# Designing a nanobody against a Mut7-C RNAse domain

The surface in question is a mixed one on the Mut7-C RNAse domain-containing protein from Gammaproteobacteria. Several loops and the helices beside them form a patch where greasy and aromatic side chains sit among both positive and negative charges. The binder is a nanobody, a single antibody domain that reaches its target mainly through three loops, CDR1 to CDR3.

Target: MRFVCDEMLKRLGQWLRVAGYDVLILADGSVDRLLVDRARAEHRVLLSSDRKLAEHRDARSLLVLLECQGLDDCVAALNRRMPIDWLHRPFSRCMVCNTPLDDADDEQRRQLPDGARESAHRVCWCPTCRQLFWHGSHVDRMHERLERWHSDAARLHTADFSCGRNAGSTGPA

Starting binder: QVQLVESGGALVQPGGSLRLSCAASGFALSDGYTRWYRQAPGKEREWVAGMTGLFGYTSYEDSVKGRFTISRDDARNTVYLQMNSLKPEDTAVYYCNVDGRGNYWGQGTQVTVSS

In silico complex, binder last:
């Protein structure tokens, strides 16, 4: 499942990236046609708070219209509209640039503080942002938020979450 | 060819403990997301516990928190579910699931908690 949103929903889009989803966030001033065209061409769910997008016939099957303010409110609004697995692939994607994260190599790991370098923790690298990501208190708090939103979503969509079915994969029926 | 083989399911009394194992071949568990699910008779399959990819964060369904622990032995390419303080409602077939280059399931192992 992949998404596109405008800058009005930037924080929501960034946190969907933290959960492991591919999310395009189009810049402020993008025309409605560009959003709809990108959503159609790339088979993306279109997240928007702009009611005028519902007037585009091409958008009707892709649009999820959200009426919300602030991150937690928008997460709750999205959870009411569709089943989101907030523990899908946490920390597999760069929050900033949407690039899939790599395992850091030995040269990249040398940039870690001494304590982190000596641990057995996995270390990620964004090849676009050229930054390391590793286990720490900020990431711990991010994971706690994902867990809370996952629990909230599971209460709304028991059939979709409790069976663990994934679109496009083989699994028990 | 990814294969997952669960083992360790047994009949146990309430309050007892079991350790389930899921041995993986064809895929390194350290490269993916590993989860335990369970399905009781007449019920939907439910998520029990998970271990995230690169950072190794663990998460648990509310009814098992503090009783169950997920862990991984990378040398044996095996994930475990340590189940303590077992209750009759924990009776189910337990499944290992791996999400990596694809989504894969084991055959399941039966856990029965009965006096």
């Amino acid at each position: 499942m992949r998404f596109v949103c405008d800058e009005m929903l930037k924080r929501l889009g960034q946190w969907l990236r933290v959960a492991g989803y591919d999310v395009l966030i189009l810049a402020d001033g993008s025309v409605d046609r560009l959003l709809v065209d990108r959503a159609r061409a790339e088979h993306r769910v279109l997240l928007s708070s702009d009611r005028k997008l519902a007037e585009h016939r091409d958008a009707r099957s892709l649009l999820v219209l959200l009426e919300c303010q602030g991150l937690d409110d928008c997460v709750a609004a999205l959870n009411r509209r569709m089943p989101i697995d907030w523990l899908h692939r946490p920390f597999s994607r760069c929050m900033v640039c949407n690039t899939p994260l790599d395992d850091a190599d030995d040269e990249q790991r040398r940039q870690l503080p001494d304590g982190a370098r000596e641990s057995a923790h996995r270390v990620c690298w964004c090849p676009t942002c050229r930054q390391l990501f590793w286990h720490g208190s900020h990431v711990d708090r991010m994971h706690e938020r994902l867990e809370r939103w996952h629990s909230d979503a599971a209460r709304l969509h028991t059939a979709d979450f409790s069976c663990g079915r994934n679109a496009g994969s083989t699994g028990p029926a | 060819q990814v294969q997952l083989v669960e083992s360790g399911g047994a009949l146990v009394q309430p309050g007892g403990s079991l350790r389930l194992s899921c041995a993986a071949s064809g895929f390194a568990l350290s490269d993916g997301y590993t989860r335990w699910y369970r399905q009781a008779p007449g019920k939907e399959r439910e998520w029990v516990a998970g271990m995230t990819g690169l950072f190794g964060y663990t998460s648990y369904e509310d009814s098992v928190k503090g009783r169950f622990t997920i862990s991984r032995d990378d040398a044996r390419n095996t994930v475990y579910l340590q189940m303590n303080s077992l209750k009759p409602e924990d009776t189910a077939v337990y499944y290992c699931n791996v999400d990596g280059r694809g989504n894969y399931w084991g055959q399941g192992t039966q856990v029965t908690v009965s006096s």

Binder numbering simply counts along the chain shown. On the target, the modelled site includes the loop from L87 to S92, the acidic stretch D102–D103, the neighbourhood of R122 and C124, the aromatic W134, and helical residues such as V139, D140, H143 and E147.

Everything here, structures and rankings alike, comes from computation; no experiment stands behind any of it. The starting binder has no pose reliable enough to read contacts from, so the early trials rest on chemistry alone. Each trial is compared with the working design, the best version so far.

## Trial 1: Y57→H

Swap in Y57→H, in CDR2, and the binder is predicted to end up weaker. The mutation trades a large phenol ring for a smaller, more polar imidazole. Neither version has a dependable pose, so the contacts cannot say why. The working design keeps Y57.

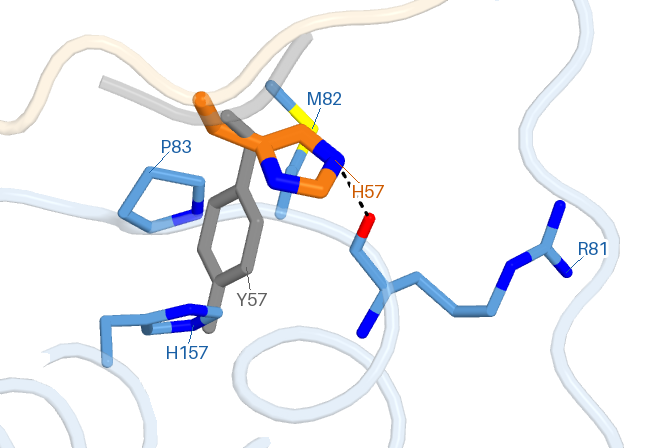
Close-up of Y57→H with the old binder laid onto the new pose, old side chain gray, new one orange, and target residues R81, M82, P83 and H157 blue. The close-ups each come from a single predicted structure, whose polar contacts are dashed; the description keeps to bonds found in a majority of the models.

## Trial 2: Y33→M with G100→W

The double variant Y33→M, G100→W is annotated, by prediction, as affinity-lowering. In CDR1 an aromatic ring with a hydroxyl becomes a flexible thioether chain; in CDR3 a residue with no side chain gains the bulkiest one. The mutations came together and neither pose is trustworthy, so the loss cannot be assigned to either. Both are dropped.

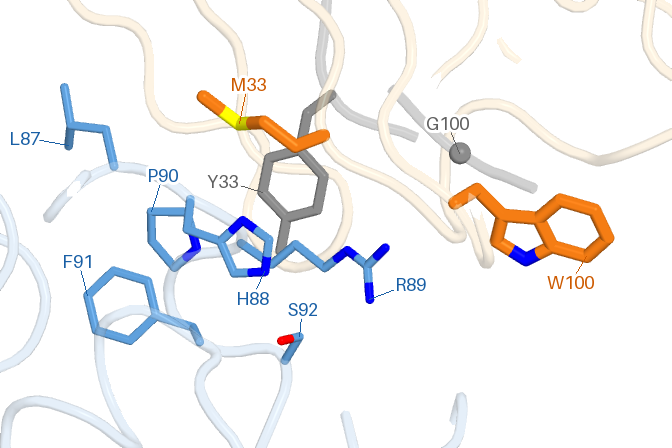
Close-up of Y33→M and G100→W, with target residues L87 to S92 drawn.

## Trial 3: T52→F with L54→E

What happens to predicted binding with T52→F and L54→E together is that it stays about where it was. Both positions are in CDR2: one gains a large ring, the other swaps a greasy chain for a negative charge. Two effects could be cancelling, or neither may matter much; without reliable contacts, that stays open. The working design is unchanged.

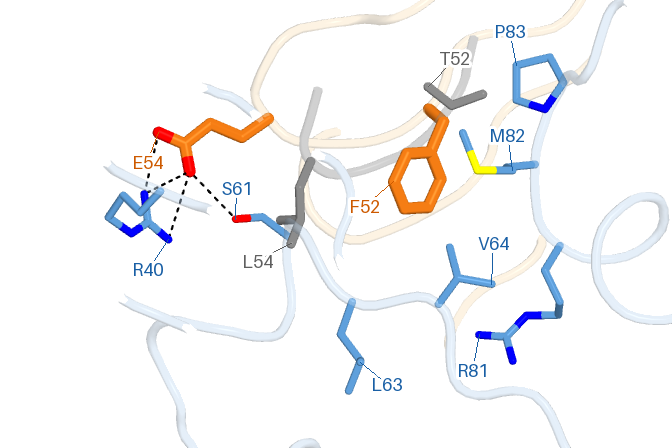
Close-up of T52→F and L54→E with the old binder laid onto the new pose, with target residues including R40, L63, R81 and M82.

## Trial 4: Y33→F

It is the Y33→F variant whose binding is assessed here, and that binding is predicted to be weaker than the working design's. This is a clean test, because the ring stays and only the hydroxyl goes. The inference is that the hydroxyl does something useful, though no confident pose shows what it touches. Y33 stays.

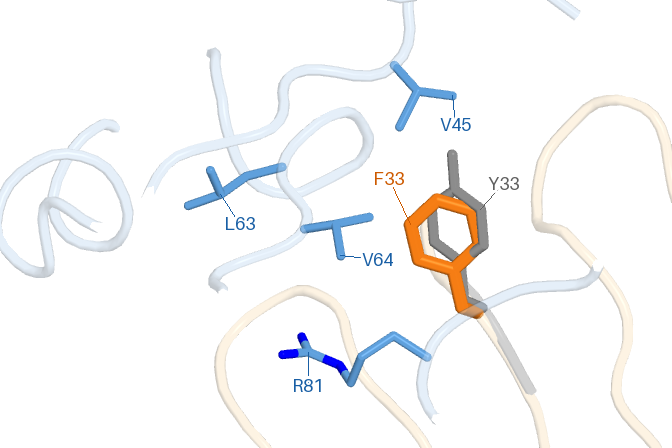
Close-up of Y33→F with the old binder laid onto the new pose, and target residues V45, L63, V64 and R81.

## Trial 5: Y33→G

The model says Y33→G weakens the interface with the target. Glycine removes the whole side chain, ring and hydroxyl together, so any contact the tyrosine makes must go with it. That reading is an inference, since the placement of both versions is uncertain. The mutation is not carried forward.

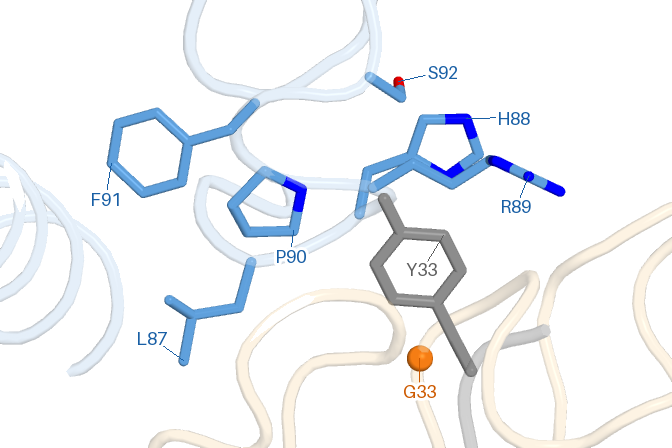
Close-up of Y33→G beside target residues L87 to S92.

## Trial 6: Y57→F

Swap in Y57→F and the binder is predicted to come out weaker. As at position 33, the only chemical difference is the lost hydroxyl. It is tempting to conclude that this group bonds to the target, but there is no reliable pose to confirm it. Y57 remains in the working design.

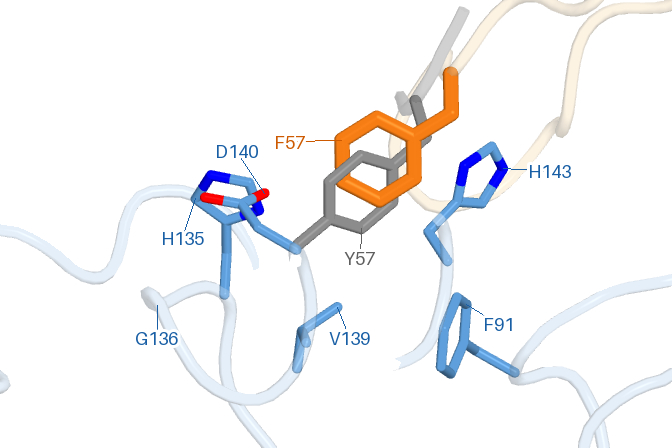
Close-up of Y57→F, with target residues F91, H135, G136, V139, D140 and H143.

## Trial 7: G100→L

The G100→L variant is annotated, by prediction, as affinity-lowering. Here position 100 of CDR3 changes alone, gaining a branched greasy side chain where there was none. One plausible inference is that this part of the loop has little use for added bulk, but the contacts cannot test it. The glycine is kept.

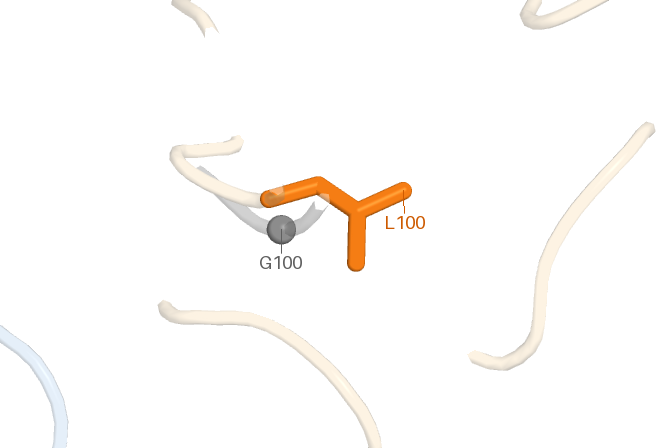
Close-up of G100→L with the old binder laid onto the new pose; no target residue lies close enough to be drawn.

## Trial 8: R35→G with D99→I

What happens to predicted binding with R35→G and D99→I together is that it goes down. The pair removes a positive charge from CDR1 and a negative one from CDR3. Against a target surface carrying both kinds of charge, either loss could hurt, but this trial cannot separate them. Both original residues stay.

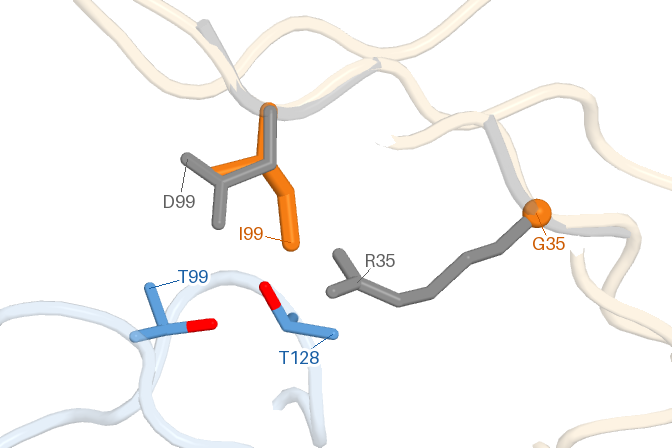
Close-up of R35→G and D99→I with the old binder laid onto the new pose, and target residues T99 and T128.

## Trial 9: Y33→R

It is the Y33→R variant whose binding is assessed here, and that binding is predicted to be weaker than the working design's. Arginine is long and can form hydrogen bonds, but it brings a positive charge and no aromatic ring. With M33 tried only alongside another mutation, and F33, G33 and R33 tried alone, every replacement of this tyrosine has ranked lower. Y33 stays.

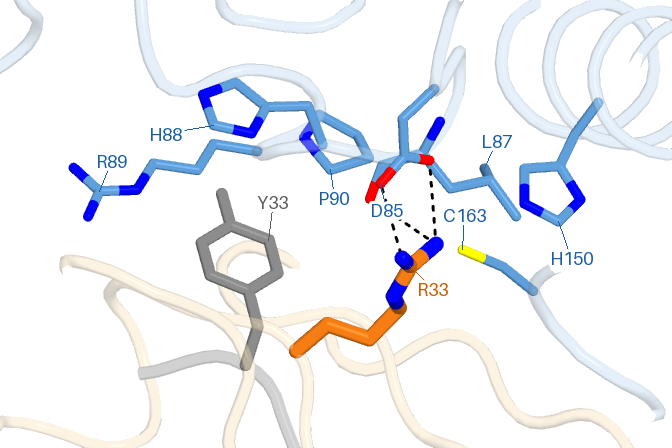
Close-up of Y33→R, with target residues including D85, H88, R89, P90 and H150.

## Trial 10: L54→R with N103→D

The model says L54→R and N103→D together greatly strengthen the interface with the target. The new pose can be read. In CDR2, the binder's R54 pairs with the target's D103, hydrogen-bonds to the backbone of L101 and lies against C124, though it also sits near the like-charged R122. In CDR3, the binder's own D103 pairs with the target's R165. Opposite charges meeting at both positions is a reasonable inference for the gain, but the two shares cannot be separated. Both mutations enter the working design.

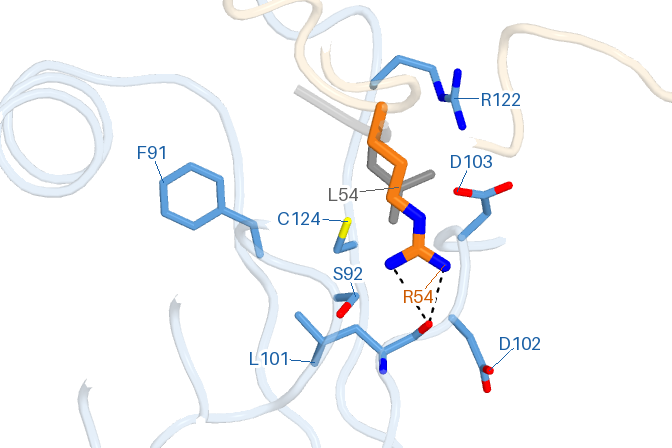
Close-up of L54→R, with target residues F91, S92, L101, D102, D103, R122 and C124.

## Trial 11: Y57→M

Swap in Y57→M and the binder is predicted to end up stronger. Y57 had packed against F91, H135, V139, D140 and H143 and hydrogen-bonded to H135 and D140. M57 gives up those hydrogen bonds and the D140 contact but keeps the packing on F91, H135, V139 and H143. The inference is that a flexible, greasy chain suits this pocket well enough to outweigh the lost polar contacts. That does not explain why F57 ranked lower, although F57 was tried in the starting binder. M57 is carried forward.

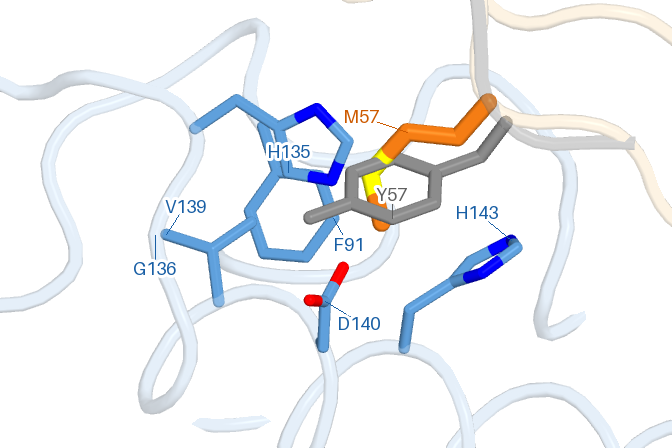
Close-up of Y57→M, with target residues F91, H135, G136, V139, D140 and H143.

## Trial 12: S59→H

The S59→H variant is annotated, by prediction, as strongly affinity-lowering. S59, near the end of CDR2, hydrogen-bonds to H143 and E147 on the target helix and packs against E147. With H59 the reliable pose is lost. The likely reason is size: a small hydroxyl side chain fits a close contact that a bulkier ring would crowd. S59 stays.

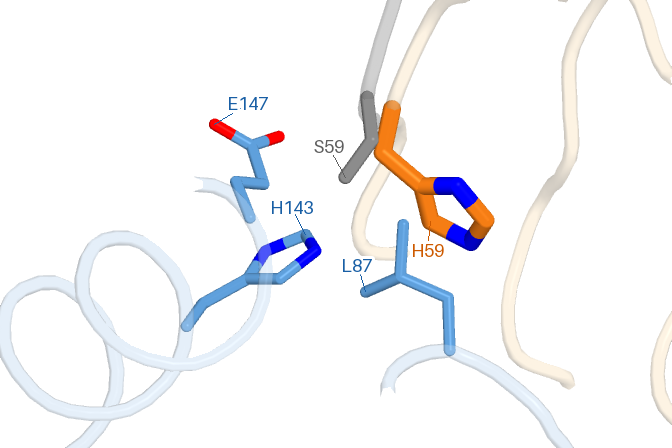
Close-up of S59→H, with target residues L87, H143 and E147.

## Trial 13: R54→L

What happens to predicted binding with R54→L is that it goes down. This restores the starting residue at 54 while keeping the other accepted mutations. R54 had paired with and packed on the target's D103; L54 touches only C124. The loss fits a missing charge pair, and it supports R54 as a real contributor to the gain seen with L54→R and N103→D. R54 is retained.

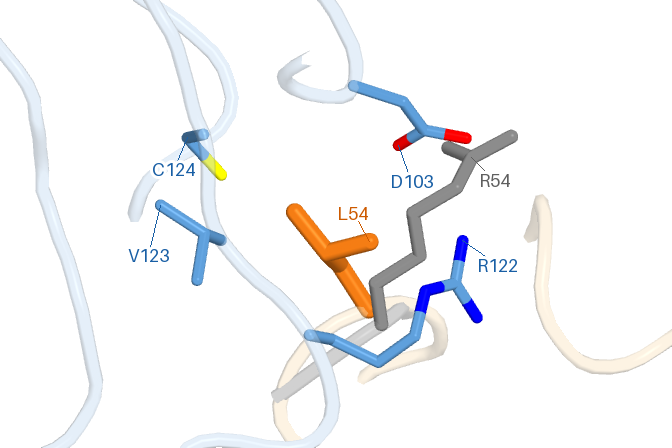
Close-up of R54→L, with target residues D103, R122, V123 and C124.

## Trial 14: D99→T

It is the D99→T variant whose binding is assessed here, and that binding is predicted to be about on par with the working design's. D99 had formed a salt bridge with R89, while T99 holds no lasting contact. Elsewhere, the binder's R35 shifts its backbone hydrogen bond from H88 to L87 and gains a salt bridge with D85, and E44 now packs on S162. Those gains may offset the loss. D99 remains.

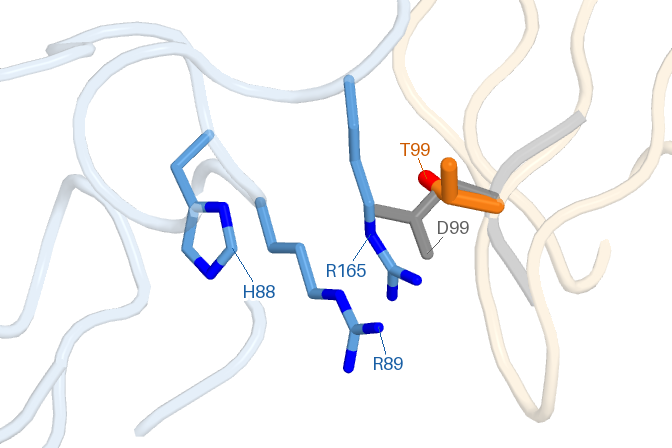
Close-up of D99→T, with target residues H88, R89 and R165.

## Trial 15: R101→K

The model says R101→K strengthens the interface with the target. Yet neither side chain, in the middle of CDR3, has a lasting contact with the target, and both are positively charged. The contacts therefore do not explain the gain. K101 joins the working design.

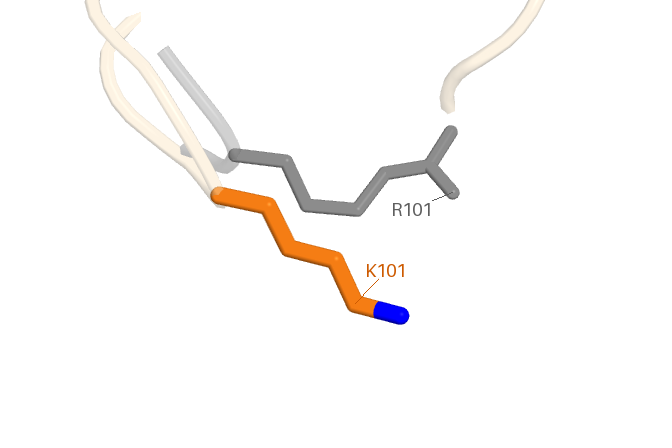
Close-up of R101→K; no target residue lies close enough to be drawn.

## Trial 16: F55→R

Swap in F55→R and the binder is predicted to end up far weaker. In CDR2, F55 packs against F91, R122, C124, W134, H135 and V139. With R55 there is no pose worth trusting. The inference is that a charged chain cannot replace an aromatic ring in a largely greasy, aromatic pocket, least of all beside the positive R122. F55 stays.

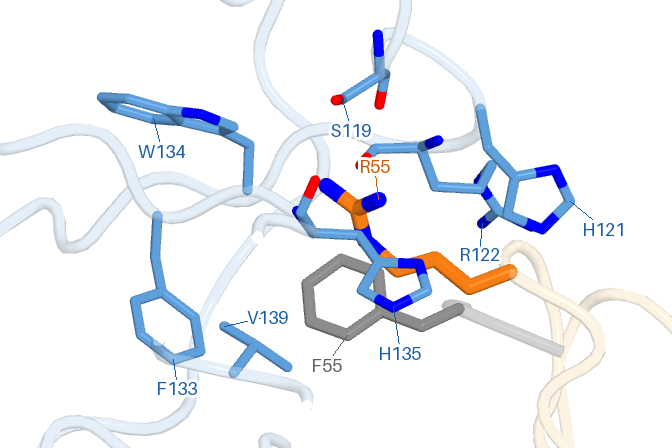
Close-up of F55→R with the variant laid onto the earlier design's pose, and target residues including R122, F133, W134, H135 and V139.

## Trial 17: S30→A with M57→H

The double variant S30→A, M57→H is annotated, by prediction, as strongly affinity-lowering. S30 in CDR1 bonds to R122 through its backbone, which alanine also has, while M57 packs on F91, H135, V139 and H143. Losing that greasy packing is a plausible cause, and H57 also ranked lower in the starting binder, but the mutations were not separated here. Neither is kept.

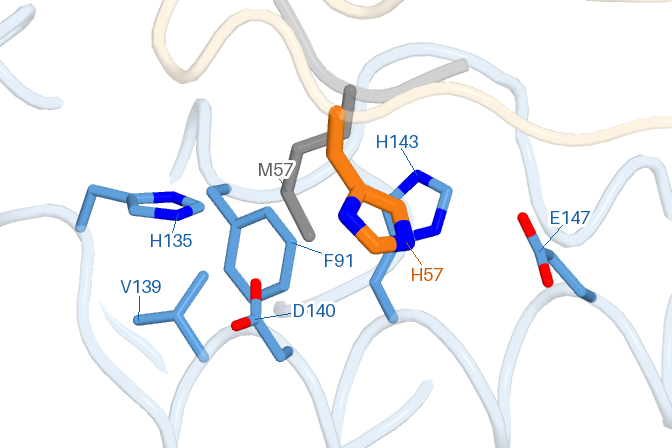
Close-up of M57→H, with target residues F91, H135, V139, D140, H143 and E147.

## Trial 18: T52→S

What happens to predicted binding with T52→S is that it stays about level. T52 packs on P90, and the smaller serine loses that contact. In exchange, the backbone of the binder's G53 bonds to R122, and R54 no longer crowds that like-charged residue. These shifts may balance out. T52 stays.

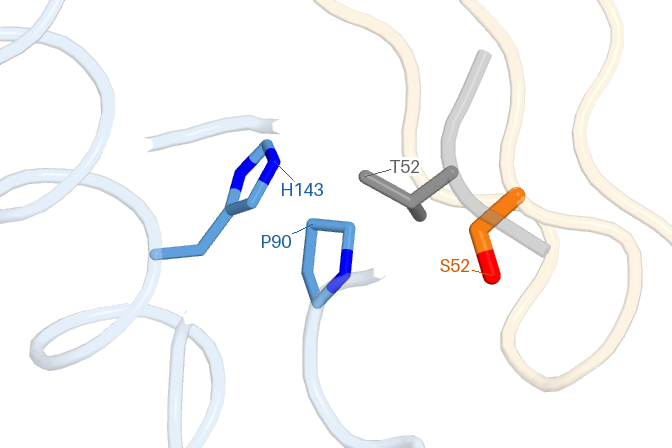
Close-up of T52→S, with target residues P90 and H143.

## The final design

The best design carries L54→R, N103→D, Y57→M and R101→K. It is predicted to be far stronger than the starting binder, with moderate confidence in its modelled interface.

Final binder: QVQLVESGGALVQPGGSLRLSCAASGFALSDGYTRWYRQAPGKEREWVAGMTGRFGMTSYEDSVKGRFTISRDDARNTVYLQMNSLKPEDTAVYYCNVDGKGDYWGQGTQVTVSS

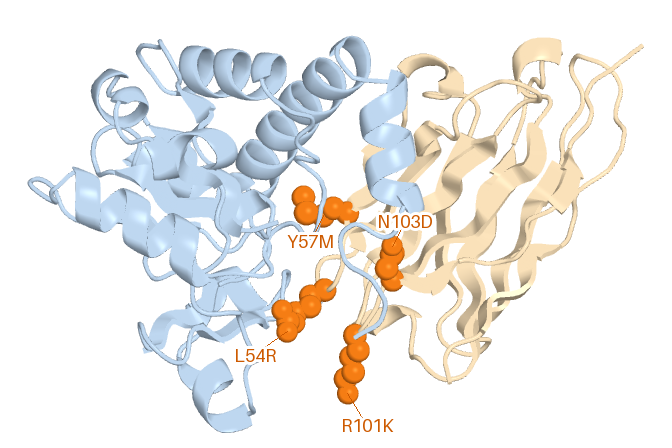
The whole final complex, target pale blue and binder pale orange, with the side chains that differ from the start shown as orange spheres.

## What this target wants from a binder

The predictions favor a CDR2 that carries much of the interface. Position 55 wants an aromatic ring for the pocket around F91, W134 and V139, and a positive charge there is best avoided. Position 57 does best with methionine; histidine ranks lower both times, once alongside S30→A. Position 54 favors arginine, facing the target's D103. Position 59 wants something small and polar beside H143 and E147, not a bulky ring. Position 52 looks tolerant.

In CDR1, keep Y33. It packs on R89 and P90 and hydrogen-bonds to the backbone of P90, which fits the drop seen when only its hydroxyl was removed. R35 reaches the backbone of H88, but its value was never tested alone.

CDR3 is less settled. Glycine at 100 is the safer choice, since leucine alone ranks lower. An acid at 99 can pair with R89 and R165, yet threonine does about as well. The acid at 103 arrived with R54, so its own share is unknown, and the benefit of K101 has no explanation in the contacts. The broad lesson is to match charge with opposite charge at the rim, fill the greasy pocket with greasy side chains, and avoid bulk where the fit is close.